# A seminar on one nanobody and its target: reading the interface round by round

Near the very end of this target's chain sits a tryptophan, held in a loop: broad, flat and greasy, yet with a polar backbone on offer beside it. Much of what follows happens around it. The target is a DUF3024 domain-containing protein from Paenibacillus, and the binder is a nanobody. Both chains are numbered sequentially from their first residue.

Target sequence: MDDFTKKRIQKIMDHYTENAVPEHVKSQIKISYKFRGNHVTLIEERQAFQSDQWVQMPVAQFRLDEKAWKVYWQDSKGKWHFIDDIEPNEDFETQLKIVDEGHNGMFWG

Starting nanobody: EVQLVESGGGLVQAGGSLRLSCVASGIDISYSSMAWYRQPPGNERDWVATINFKNIKYADSVKGRFTVSRDNAKNTLYLQMNSLEPEDTATYYCWDHWDKIWGQGTLVTVSS

Computed backbone of the complex, before any changes:
């Protein structure tokens, strides 16, 4: 991924993750993201039950392939799978919106 | 250990109403992603509704008839089902998305 694209996605994800969680729950839930090559992983974090430890759960992964963003979900064994009914799209924000809206309970429950 | 216990199922006439409960232990449902699923006899488990920190969402087939809510003080998730139809006949399950835990289910039978 070129530096211009990476910086653009970083701005989008910084804004999204700062605003994804209502203020009254921010002490219990955090949303974050990670880059790895052409992959952007959206992560939900919450405190473990009766603990001060934070536990991370990947929500979705966006993969840039030939100028289009593909959306992946992670199964219970930790493997990522392409989501056939989410069309690849050059517009990252379109893909992020689909994930944000939940896609029939796939990403947020 | 996380446990989810559904109750409130039963036999109801078409057009009637029922309220299902899901009592949770081992988690704090105040901020949890919780869902209702249903499994009609001889069919696969279908998503019904979700409540999480972001929003509440419903399957198109139940929108306007079913309402999800929770009572944080009782650590209990509810499904209010109105205008019930025979195709709503199913075993209804409570789901904890984070921990990947199902409840045991409660049977709803809607007769015509």
């Amino acid at each position: 991924m070129d530096d211009f694209t990476k910086k653009r996605i970083q701005k989008i994800m910084d804004h999204y993750t700062e605003n994804a969680v209502p203020e009254h729950v921010k002490s219990q839930i955090k949303i974050s993201y990670k880059f790895r090559g052409n992959h952007v992983t959206l992560i939900e974090e919450r405190q473990a039950f009766q603990s001060d430890q934070w536990v991370q759960m990947p929500v979705a992964q966006f993969r840039l392939d030939e100028k289009a963003w593909k959306v992946y979900w992670q199964d219970s064994k930790g493997k990522w799978h392409f989501i056939d009914d989410i069309e690849p799209n050059e517009d990252f924000e379109t893909q992020l919106k689909i994930v944000d809206e939940g896609h029939n309970g796939m990403f947020w429950g | 250990e996380v446990q989810l216990v559904e109750s409130g199922g039963g036999l109801v006439q078409a057009g009637g109403s029922l309220r299902l409960s899901c009592v949770a232990s081992g988690i704090d449902i105040s901020y949890s992603s919780m869902a209702w699923y249903r499994q009609p006899p001889g069919n696969e488990r279908d998503w019904v509704a979700t409540i999480n920190f972001k929003n509440i969402k419903y399957a198109d087939s139940v929108k306007g008839r079913f309402t999800v809510s929770r009572d944080n003080a009782k650590n209990t998730l509810y499904l209010q089902m109105n205008s019930l139809e025979p195709e709503d006949t199913a075993t209804y399950y409570c789901w904890d998305h984070w921990d990947k835990i199902w409840g045991q289910g409660t049977l709803v039978t809607v007769s015509s």

Everything here, structures and binding outcomes alike, is computed; nothing has been measured.

That tryptophan is target Trp108. In the starting model, binder Phe53 and Lys54 (CDR2) and His97 (CDR3) lie against it, while Ser33 (CDR1) and Asn52 (CDR2) hydrogen-bond to its backbone. Elsewhere, binder Trp98 (CDR3) covers a strand patch from target Glu44 to Arg46, plus Val55 and Met57. Each round tests replacements on the incumbent, the best design so far.

## Round 1: positions 26, 27 and 28

On the matter of glycine 26 to tyrosine, isoleucine 27 to lysine and aspartate 28 to valine, predicted binding suffers. The incumbent stays. These CDR1 neighbours only graze target Phe49 beforehand, and the model gives no trustworthy placement afterwards. Perhaps changing size and charge at three adjacent positions disturbs the loop, but the contacts cannot settle it.

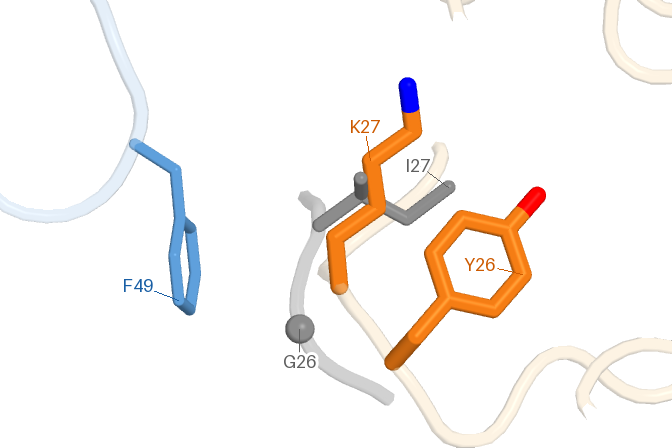
Glycine 26 to tyrosine and isoleucine 27 to lysine, near target Phe49; old side chains are gray, new ones orange and target residues blue. In every panel, a dashed line is a polar contact in that particular model; only those that persist from model to model count as bonds in the text.

## Round 2: position 100

If lysine 100 to arginine is introduced, the predicted verdict for binding will be no change. The incumbent stays. Lysine, in CDR3, has no lasting contact with the target. Arginine hydrogen-bonds to the backbone of target Gln74 and Asp75 and rests on Ser76. Both side chains are positive, so the extra contacts may simply add little at this edge.

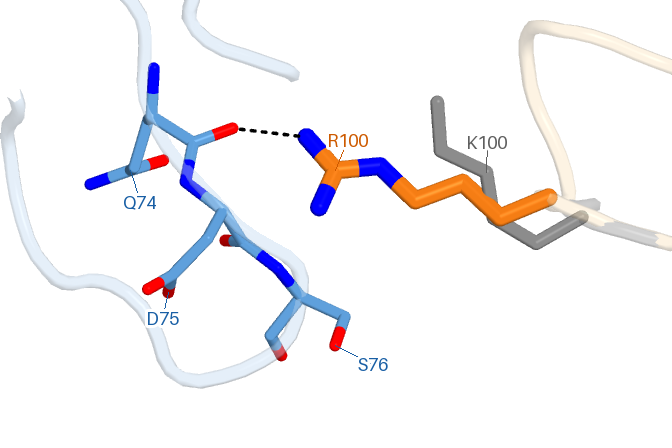
Lysine 100 to arginine, with target Gln74, Asp75 and Ser76.

## Round 3: position 53

The phenylalanine 53 to isoleucine variant, modelled in complex with the target, is seemingly a weaker binder. The incumbent stays. Phenylalanine fills a greasy pocket of target Val21, Ile29, Ile31 and Trp108. Isoleucine is also greasy but smaller and not aromatic, which probably leaves that pocket less well filled. Its own pose is too uncertain to read.

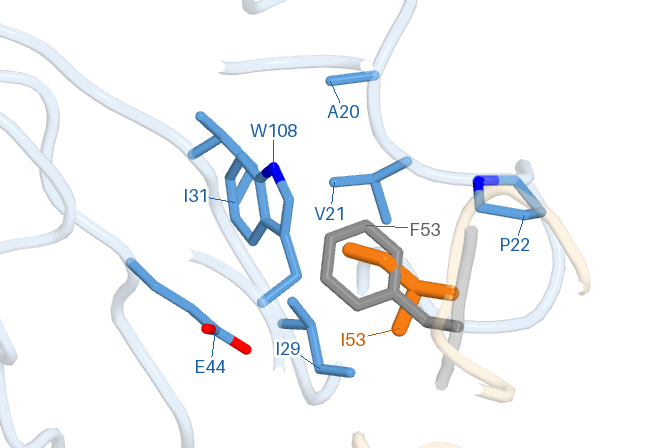
Phenylalanine 53 to isoleucine, among target Val21, Ile29, Ile31 and Trp108.

## Round 4: positions 52, 98 and 99

In this model, asparagine 52 to serine, tryptophan 98 to phenylalanine and aspartate 99 to leucine together appear to leave the binder worse at binding the target. The incumbent stays. Asn52 had its hydrogen bond to the Trp108 backbone and Trp98 its broad strand patch; Asp99 touched nothing steadily. Phenylalanine's smaller ring may cover less of that patch, but with three replacements and no dependable pose, blame cannot be assigned.

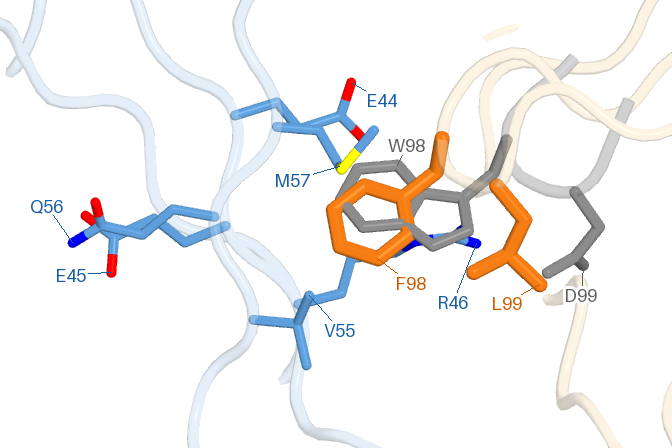
Tryptophan 98 to phenylalanine and aspartate 99 to leucine, near target Glu44, Glu45, Arg46 and Met57.

## Round 5: positions 53, 54 and 98

On the matter of phenylalanine 53 to tryptophan, lysine 54 to arginine and tryptophan 98 to isoleucine, predicted binding suffers. The incumbent stays. Lys54 begins with a salt bridge to target Asp100, a charge that arginine could also supply. The likelier costs are a bulkier ring at 53 and the loss of an aromatic at 98, though the round cannot separate them and the new pose is unreliable.

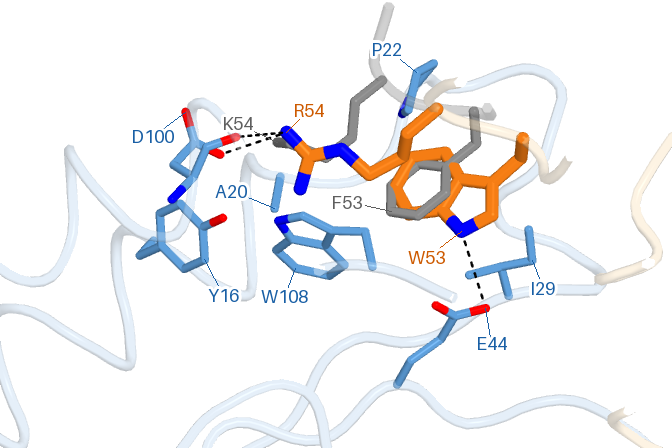
Phenylalanine 53 to tryptophan and lysine 54 to arginine, near target Ile29, Glu44, Asp100 and Trp108.

## Round 6: positions 31, 33 and 99

If tyrosine 31 to phenylalanine, serine 33 to threonine and aspartate 99 to proline are introduced, the predicted verdict for binding will be a large impairment. The incumbent stays. Tyr31 lies on target Val25 and Gln28, and Ser33 hydrogen-bonds to the Trp108 backbone. The first two replacements are modest in size, so proline's rigidity in CDR3 is one suspect, but no reliable pose is available to test that.

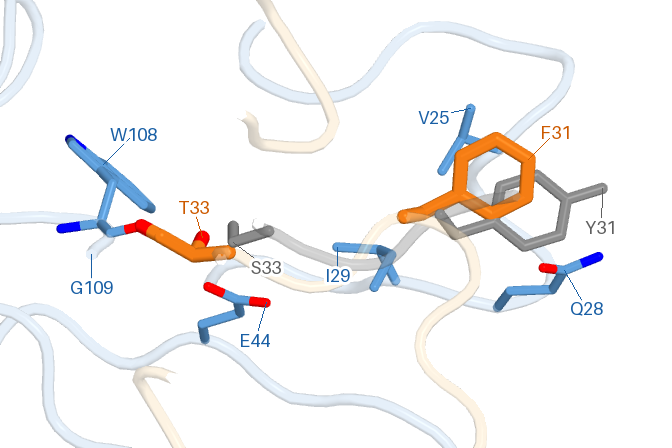
Tyrosine 31 to phenylalanine and serine 33 to threonine, near target Val25, Gln28 and Trp108.

## Round 7: positions 31, 97 and 98

The variant with tyrosine 31 to phenylalanine, histidine 97 to asparagine and tryptophan 98 to isoleucine, modelled in complex with the target, is seemingly a far weaker binder. The incumbent stays. His97 covers target Trp108 and Gly109, next to the patch under Trp98. Two CDR3 aromatics disappear at once, which plausibly strips away greasy contact, but the variant's placement is unclear and the shares are unknown.

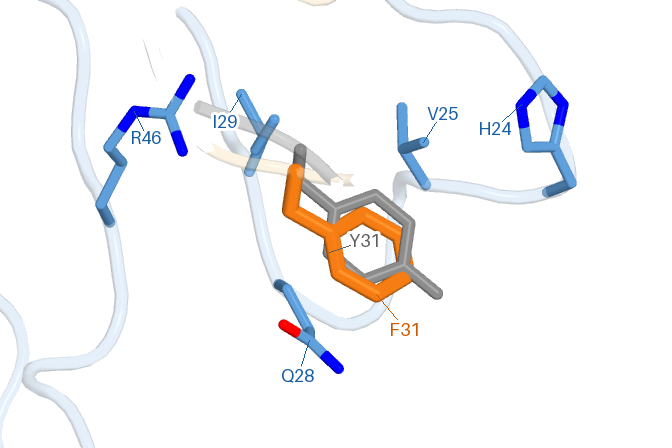
Tyrosine 31 to phenylalanine, near target His24, Val25, Gln28 and Arg46.

## Round 8: positions 26, 27 and 33

In this model, glycine 26 to valine, isoleucine 27 to phenylalanine and serine 33 to lysine together appear to leave the binder far worse at binding the target. The incumbent stays. Positions 26 and 27 had only glancing contact with Phe49, whereas Ser33 had a hydrogen bond to the Trp108 backbone. Lysine's length may crowd that spot, though without a dependable pose this is a guess.

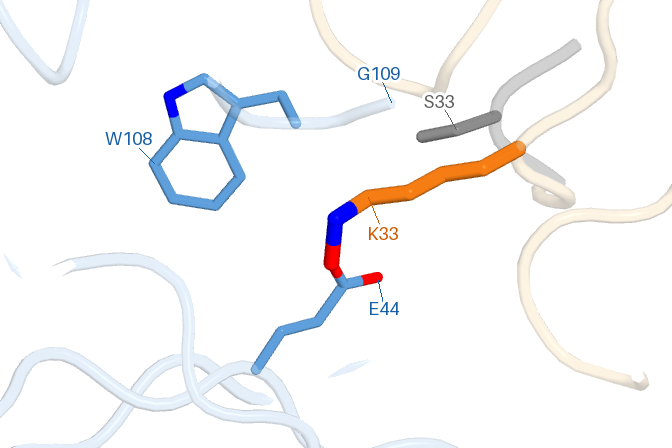
Serine 33 to lysine, near target Glu44, Trp108 and Gly109.

## Round 9: positions 52, 54 and 100

On the matter of asparagine 52 to serine, lysine 54 to arginine and lysine 100 to arginine, predicted binding improves. All three are carried forward. Ser52 gives up the hydrogen bond to the Trp108 backbone. Arg54 keeps the salt bridge with target Asp100 and adds a hydrogen bond to its backbone, while Arg100 only skims the strand edge around Asp75. Framework Trp47 also gains a hydrogen bond to the Gly109 backbone. Retained positive charge facing Asp100 probably helps, but the gain belongs to the set.

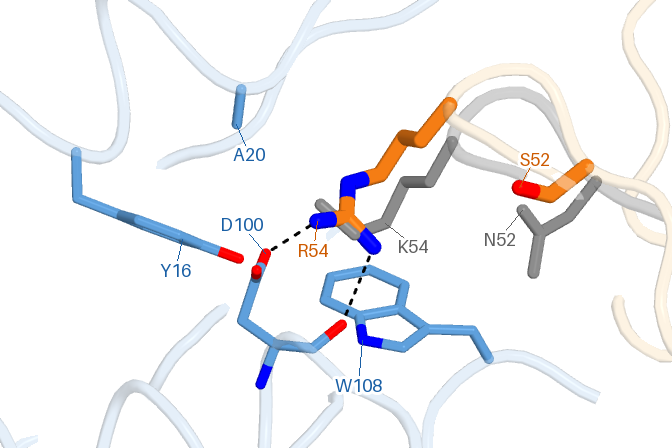
Lysine 54 to arginine and asparagine 52 to serine, near target Asp100 and Trp108.

## Round 10: position 53

If phenylalanine 53 to tyrosine is introduced, the predicted verdict for binding will be improvement. It is carried forward. Phenylalanine now sits on target Val21, Ile29 and Ile31. Tyrosine keeps the first two, reaches Val25, and both touches and hydrogen-bonds to Glu44. The likely reason is that it stays aromatic while giving acidic Glu44 a polar partner. Nearby, His97 now meets Met57 and Asp99 forms a salt bridge with target Arg46.

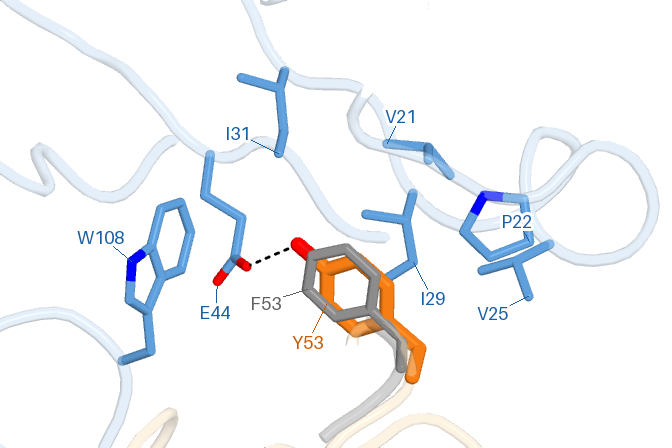
Phenylalanine 53 to tyrosine, near target Val21, Val25, Ile29 and Glu44.

## Round 11: positions 31, 33 and 50

The variant with tyrosine 31 to leucine, serine 33 to aspartate and threonine 50 to arginine, modelled in complex with the target, is seemingly no different as a binder. The incumbent stays. Leu31 keeps Val25, and its backbone hydrogen-bonds to target Arg46. Asp33 trades the Trp108 backbone bond for a salt bridge with Arg46, but lies near like-charged Glu44. Arg50 swaps its hydrogen bond from the Gly109 backbone to that of Phe107. Gains and losses, including looser contacts at Asp28, Tyr53 and Arg54, perhaps cancel.

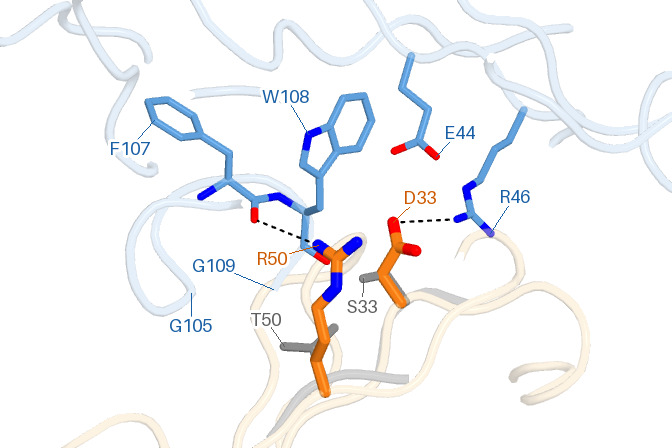
Threonine 50 to arginine and serine 33 to aspartate, near target Glu44, Arg46, Phe107 and Trp108.

## Round 12: position 99

In this model, aspartate 99 to glycine appears to leave the binder worse at binding the target. The incumbent stays. Asp99 had its salt bridge with target Arg46; glycine has no side chain to replace it and makes no steady contact. Losing that opposite charge is the natural inference.

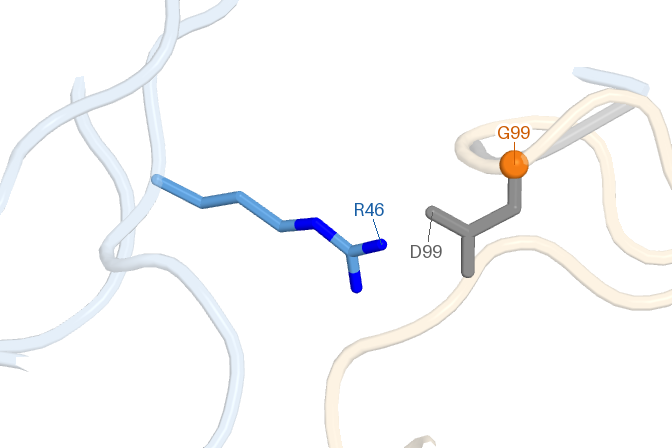
Aspartate 99 to glycine, facing target Arg46.

## Round 13: positions 54, 55 and 97

On the matter of arginine 54 to lysine, asparagine 55 to proline and histidine 97 to arginine, predicted binding improves. All three are carried forward. Lys54 holds the same Asp100 salt bridge and backbone hydrogen bond as arginine did, and position 55 touches nothing before or after. Arg97 keeps Met57, Trp108 and Gly109, and adds a salt bridge with target Glu44. That new charge pairing is the most visible gain, though the round does not isolate it.

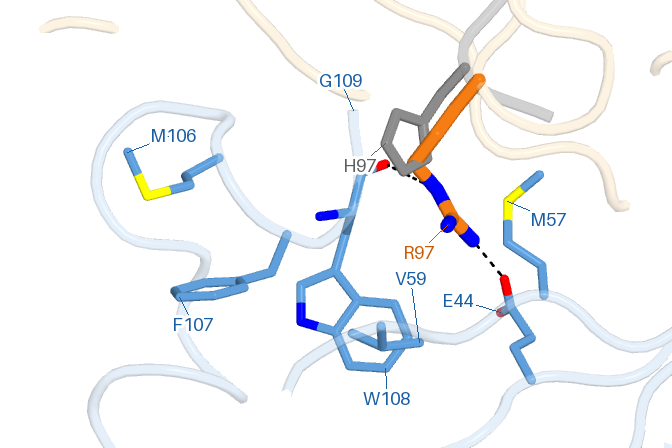
Histidine 97 to arginine, near target Glu44, Met57, Trp108 and Gly109.

## Round 14: positions 33, 97 and 100

If serine 33 to leucine, arginine 97 to tryptophan and arginine 100 to asparagine are introduced, the predicted verdict for binding will be a large impairment. The incumbent stays. Arg100 had by now settled into a hydrogen bond with the Asp75 backbone. Tryptophan cannot supply Arg97's charge to Glu44, a probable cost, but the pose is unreliable and the three effects are tangled.

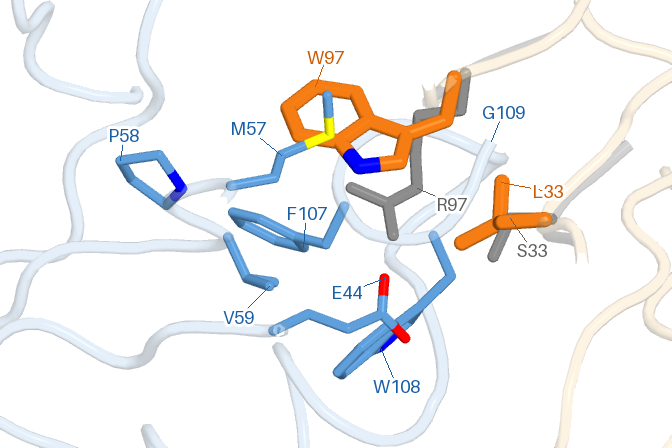
Arginine 97 to tryptophan and serine 33 to leucine, laid onto the earlier design's pose near target Glu44, Met57 and Trp108.

## Round 15: positions 26, 97 and 98

The variant with glycine 26 to arginine, arginine 97 to lysine and tryptophan 98 to arginine, modelled in complex with the target, is seemingly a far weaker binder. The incumbent stays. Arg26 gains Phe49, but Lys97 loses the Glu44 salt bridge and Met57. Arg98 keeps only Arg46 from tryptophan's patch, and Asp99's salt bridge vanishes. Putting positive beside positive at Arg46 is a likely part of the trouble.

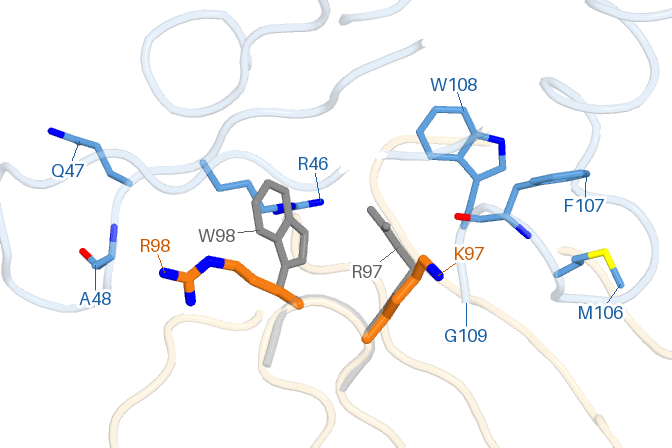
Arginine 97 to lysine and tryptophan 98 to arginine, near target Arg46, Phe107, Trp108 and Gly109.

## Round 16: positions 53, 97 and 100

In this model, tyrosine 53 to phenylalanine, arginine 97 to asparagine and arginine 100 to glutamate together appear to leave the binder far worse at binding the target. The incumbent stays. Phe53 returns to Ile31 and Trp108 but loses Glu44; Asn97 keeps only Gly109; Glu100 barely meets Ser76. Two polar links to Glu44 go together, probably a shared cost.

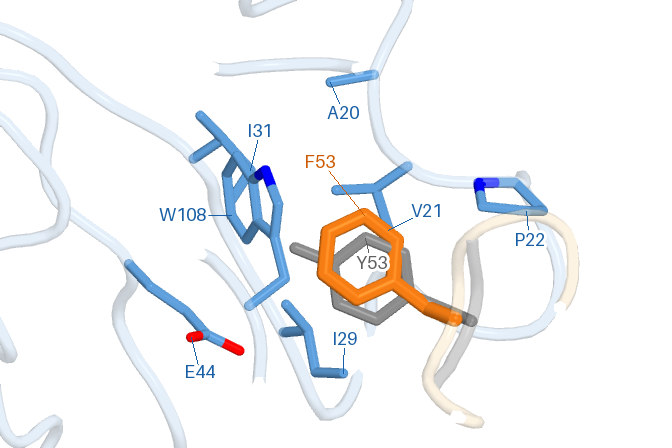
Tyrosine 53 to phenylalanine, near target Val21, Ile29, Glu44 and Trp108.

## Round 17: positions 33, 98 and 100

On the matter of serine 33 to arginine, tryptophan 98 to phenylalanine and arginine 100 to isoleucine, predicted binding suffers badly. The incumbent stays. Arg33 actually gains a salt bridge with Glu44, and Phe98 touches the same residues as tryptophan. Against that, Ile100 gives up the Asp75 backbone bond, Thr50 loses Gly109's, and Lys54 loosens its hold on Asp100. These contacts do not fully explain so large a fall.

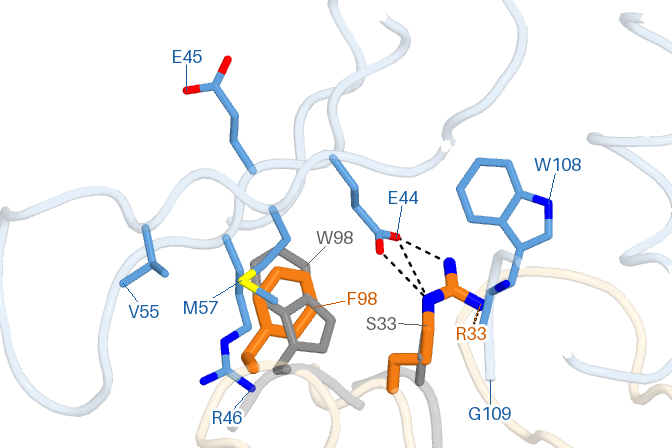
Tryptophan 98 to phenylalanine and serine 33 to arginine, near target Glu44, Arg46, Met57 and Trp108.

## Round 18: positions 26, 53 and 99

If glycine 26 to lysine, tyrosine 53 to histidine and aspartate 99 to glutamate are introduced, the predicted verdict for binding will be impairment. The incumbent stays. His53 still hydrogen-bonds to Glu44 but leaves Pro22 and Val25. Glu99 keeps the negative charge yet loses the Arg46 salt bridge, perhaps because its longer side chain fits less well.

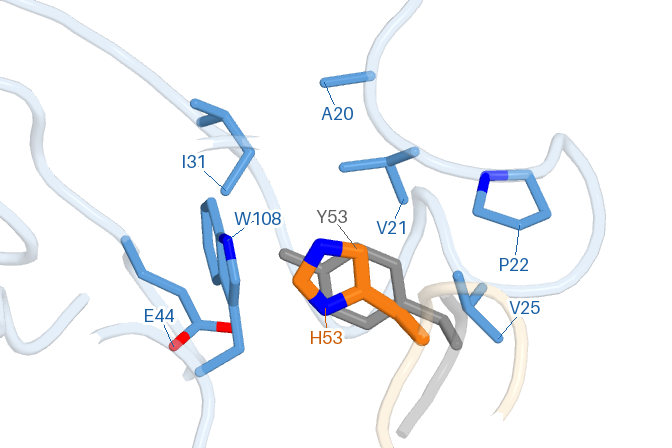
Tyrosine 53 to histidine, near target Val21, Pro22, Val25 and Glu44.

## Where the design ends, and what this target wants

The overall best is the design from round 13. Against the start, it carries Ser52, Tyr53, Pro55, Arg97 and Arg100, with Lys54 back to its original identity. It is predicted to bind far better than the start, through an interface modelled with moderate confidence.

Final nanobody: EVQLVESGGGLVQAGGSLRLSCVASGIDISYSSMAWYRQPPGNERDWVATISYKPIKYADSVKGRFTVSRDNAKNTLYLQMNSLEPEDTATYYCWDRWDRIWGQGTLVTVSS

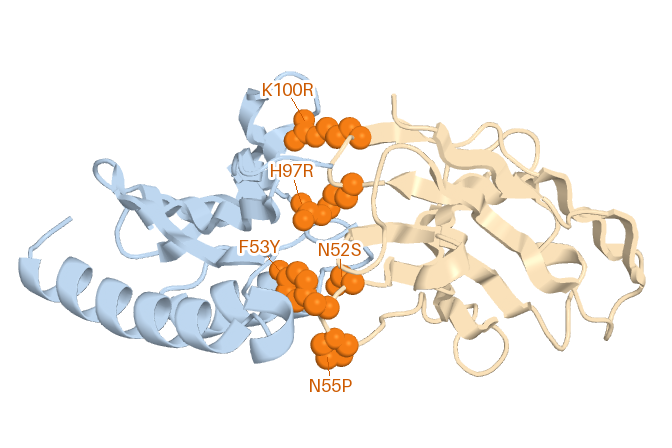
The whole final complex, with the target pale blue, the binder pale orange and the side chains that differ from the start as orange spheres.

The predictions favor three anchor zones. At position 53, they favor an aromatic that can also hydrogen-bond: tyrosine beat phenylalanine alone, and isoleucine alone lost. Tryptophan and histidine fell only in company, so their verdicts are softer.

Around target Glu44 and Arg46, the predictions favor matched charges. Asp99 facing Arg46 has the clearest support, since glycine alone lost. Arg97 facing Glu44 arrived within a winning set, and every later replacement there sat in a losing one. Between them, Trp98 looks worth keeping: phenylalanine, isoleucine and arginine all appeared in losing sets, though never alone.

Beside target Asp100, a positive side chain at 54 suits; lysine and arginine both featured in winning sets. Arginine at 100 is tolerated alone, while asparagine, glutamate and isoleucine there came only with large predicted losses.

Near Trp108, small Ser33 is the cautious choice: larger replacements never helped, though the set containing aspartate broke even. Position 31 is less settled, and serine at 52 appeared in both a losing and a winning set. Bulk or charge at Gly26 appeared only in losing sets. Above all, the predictions advise against placing like charges together or trading away the aromatics at 53 and 98.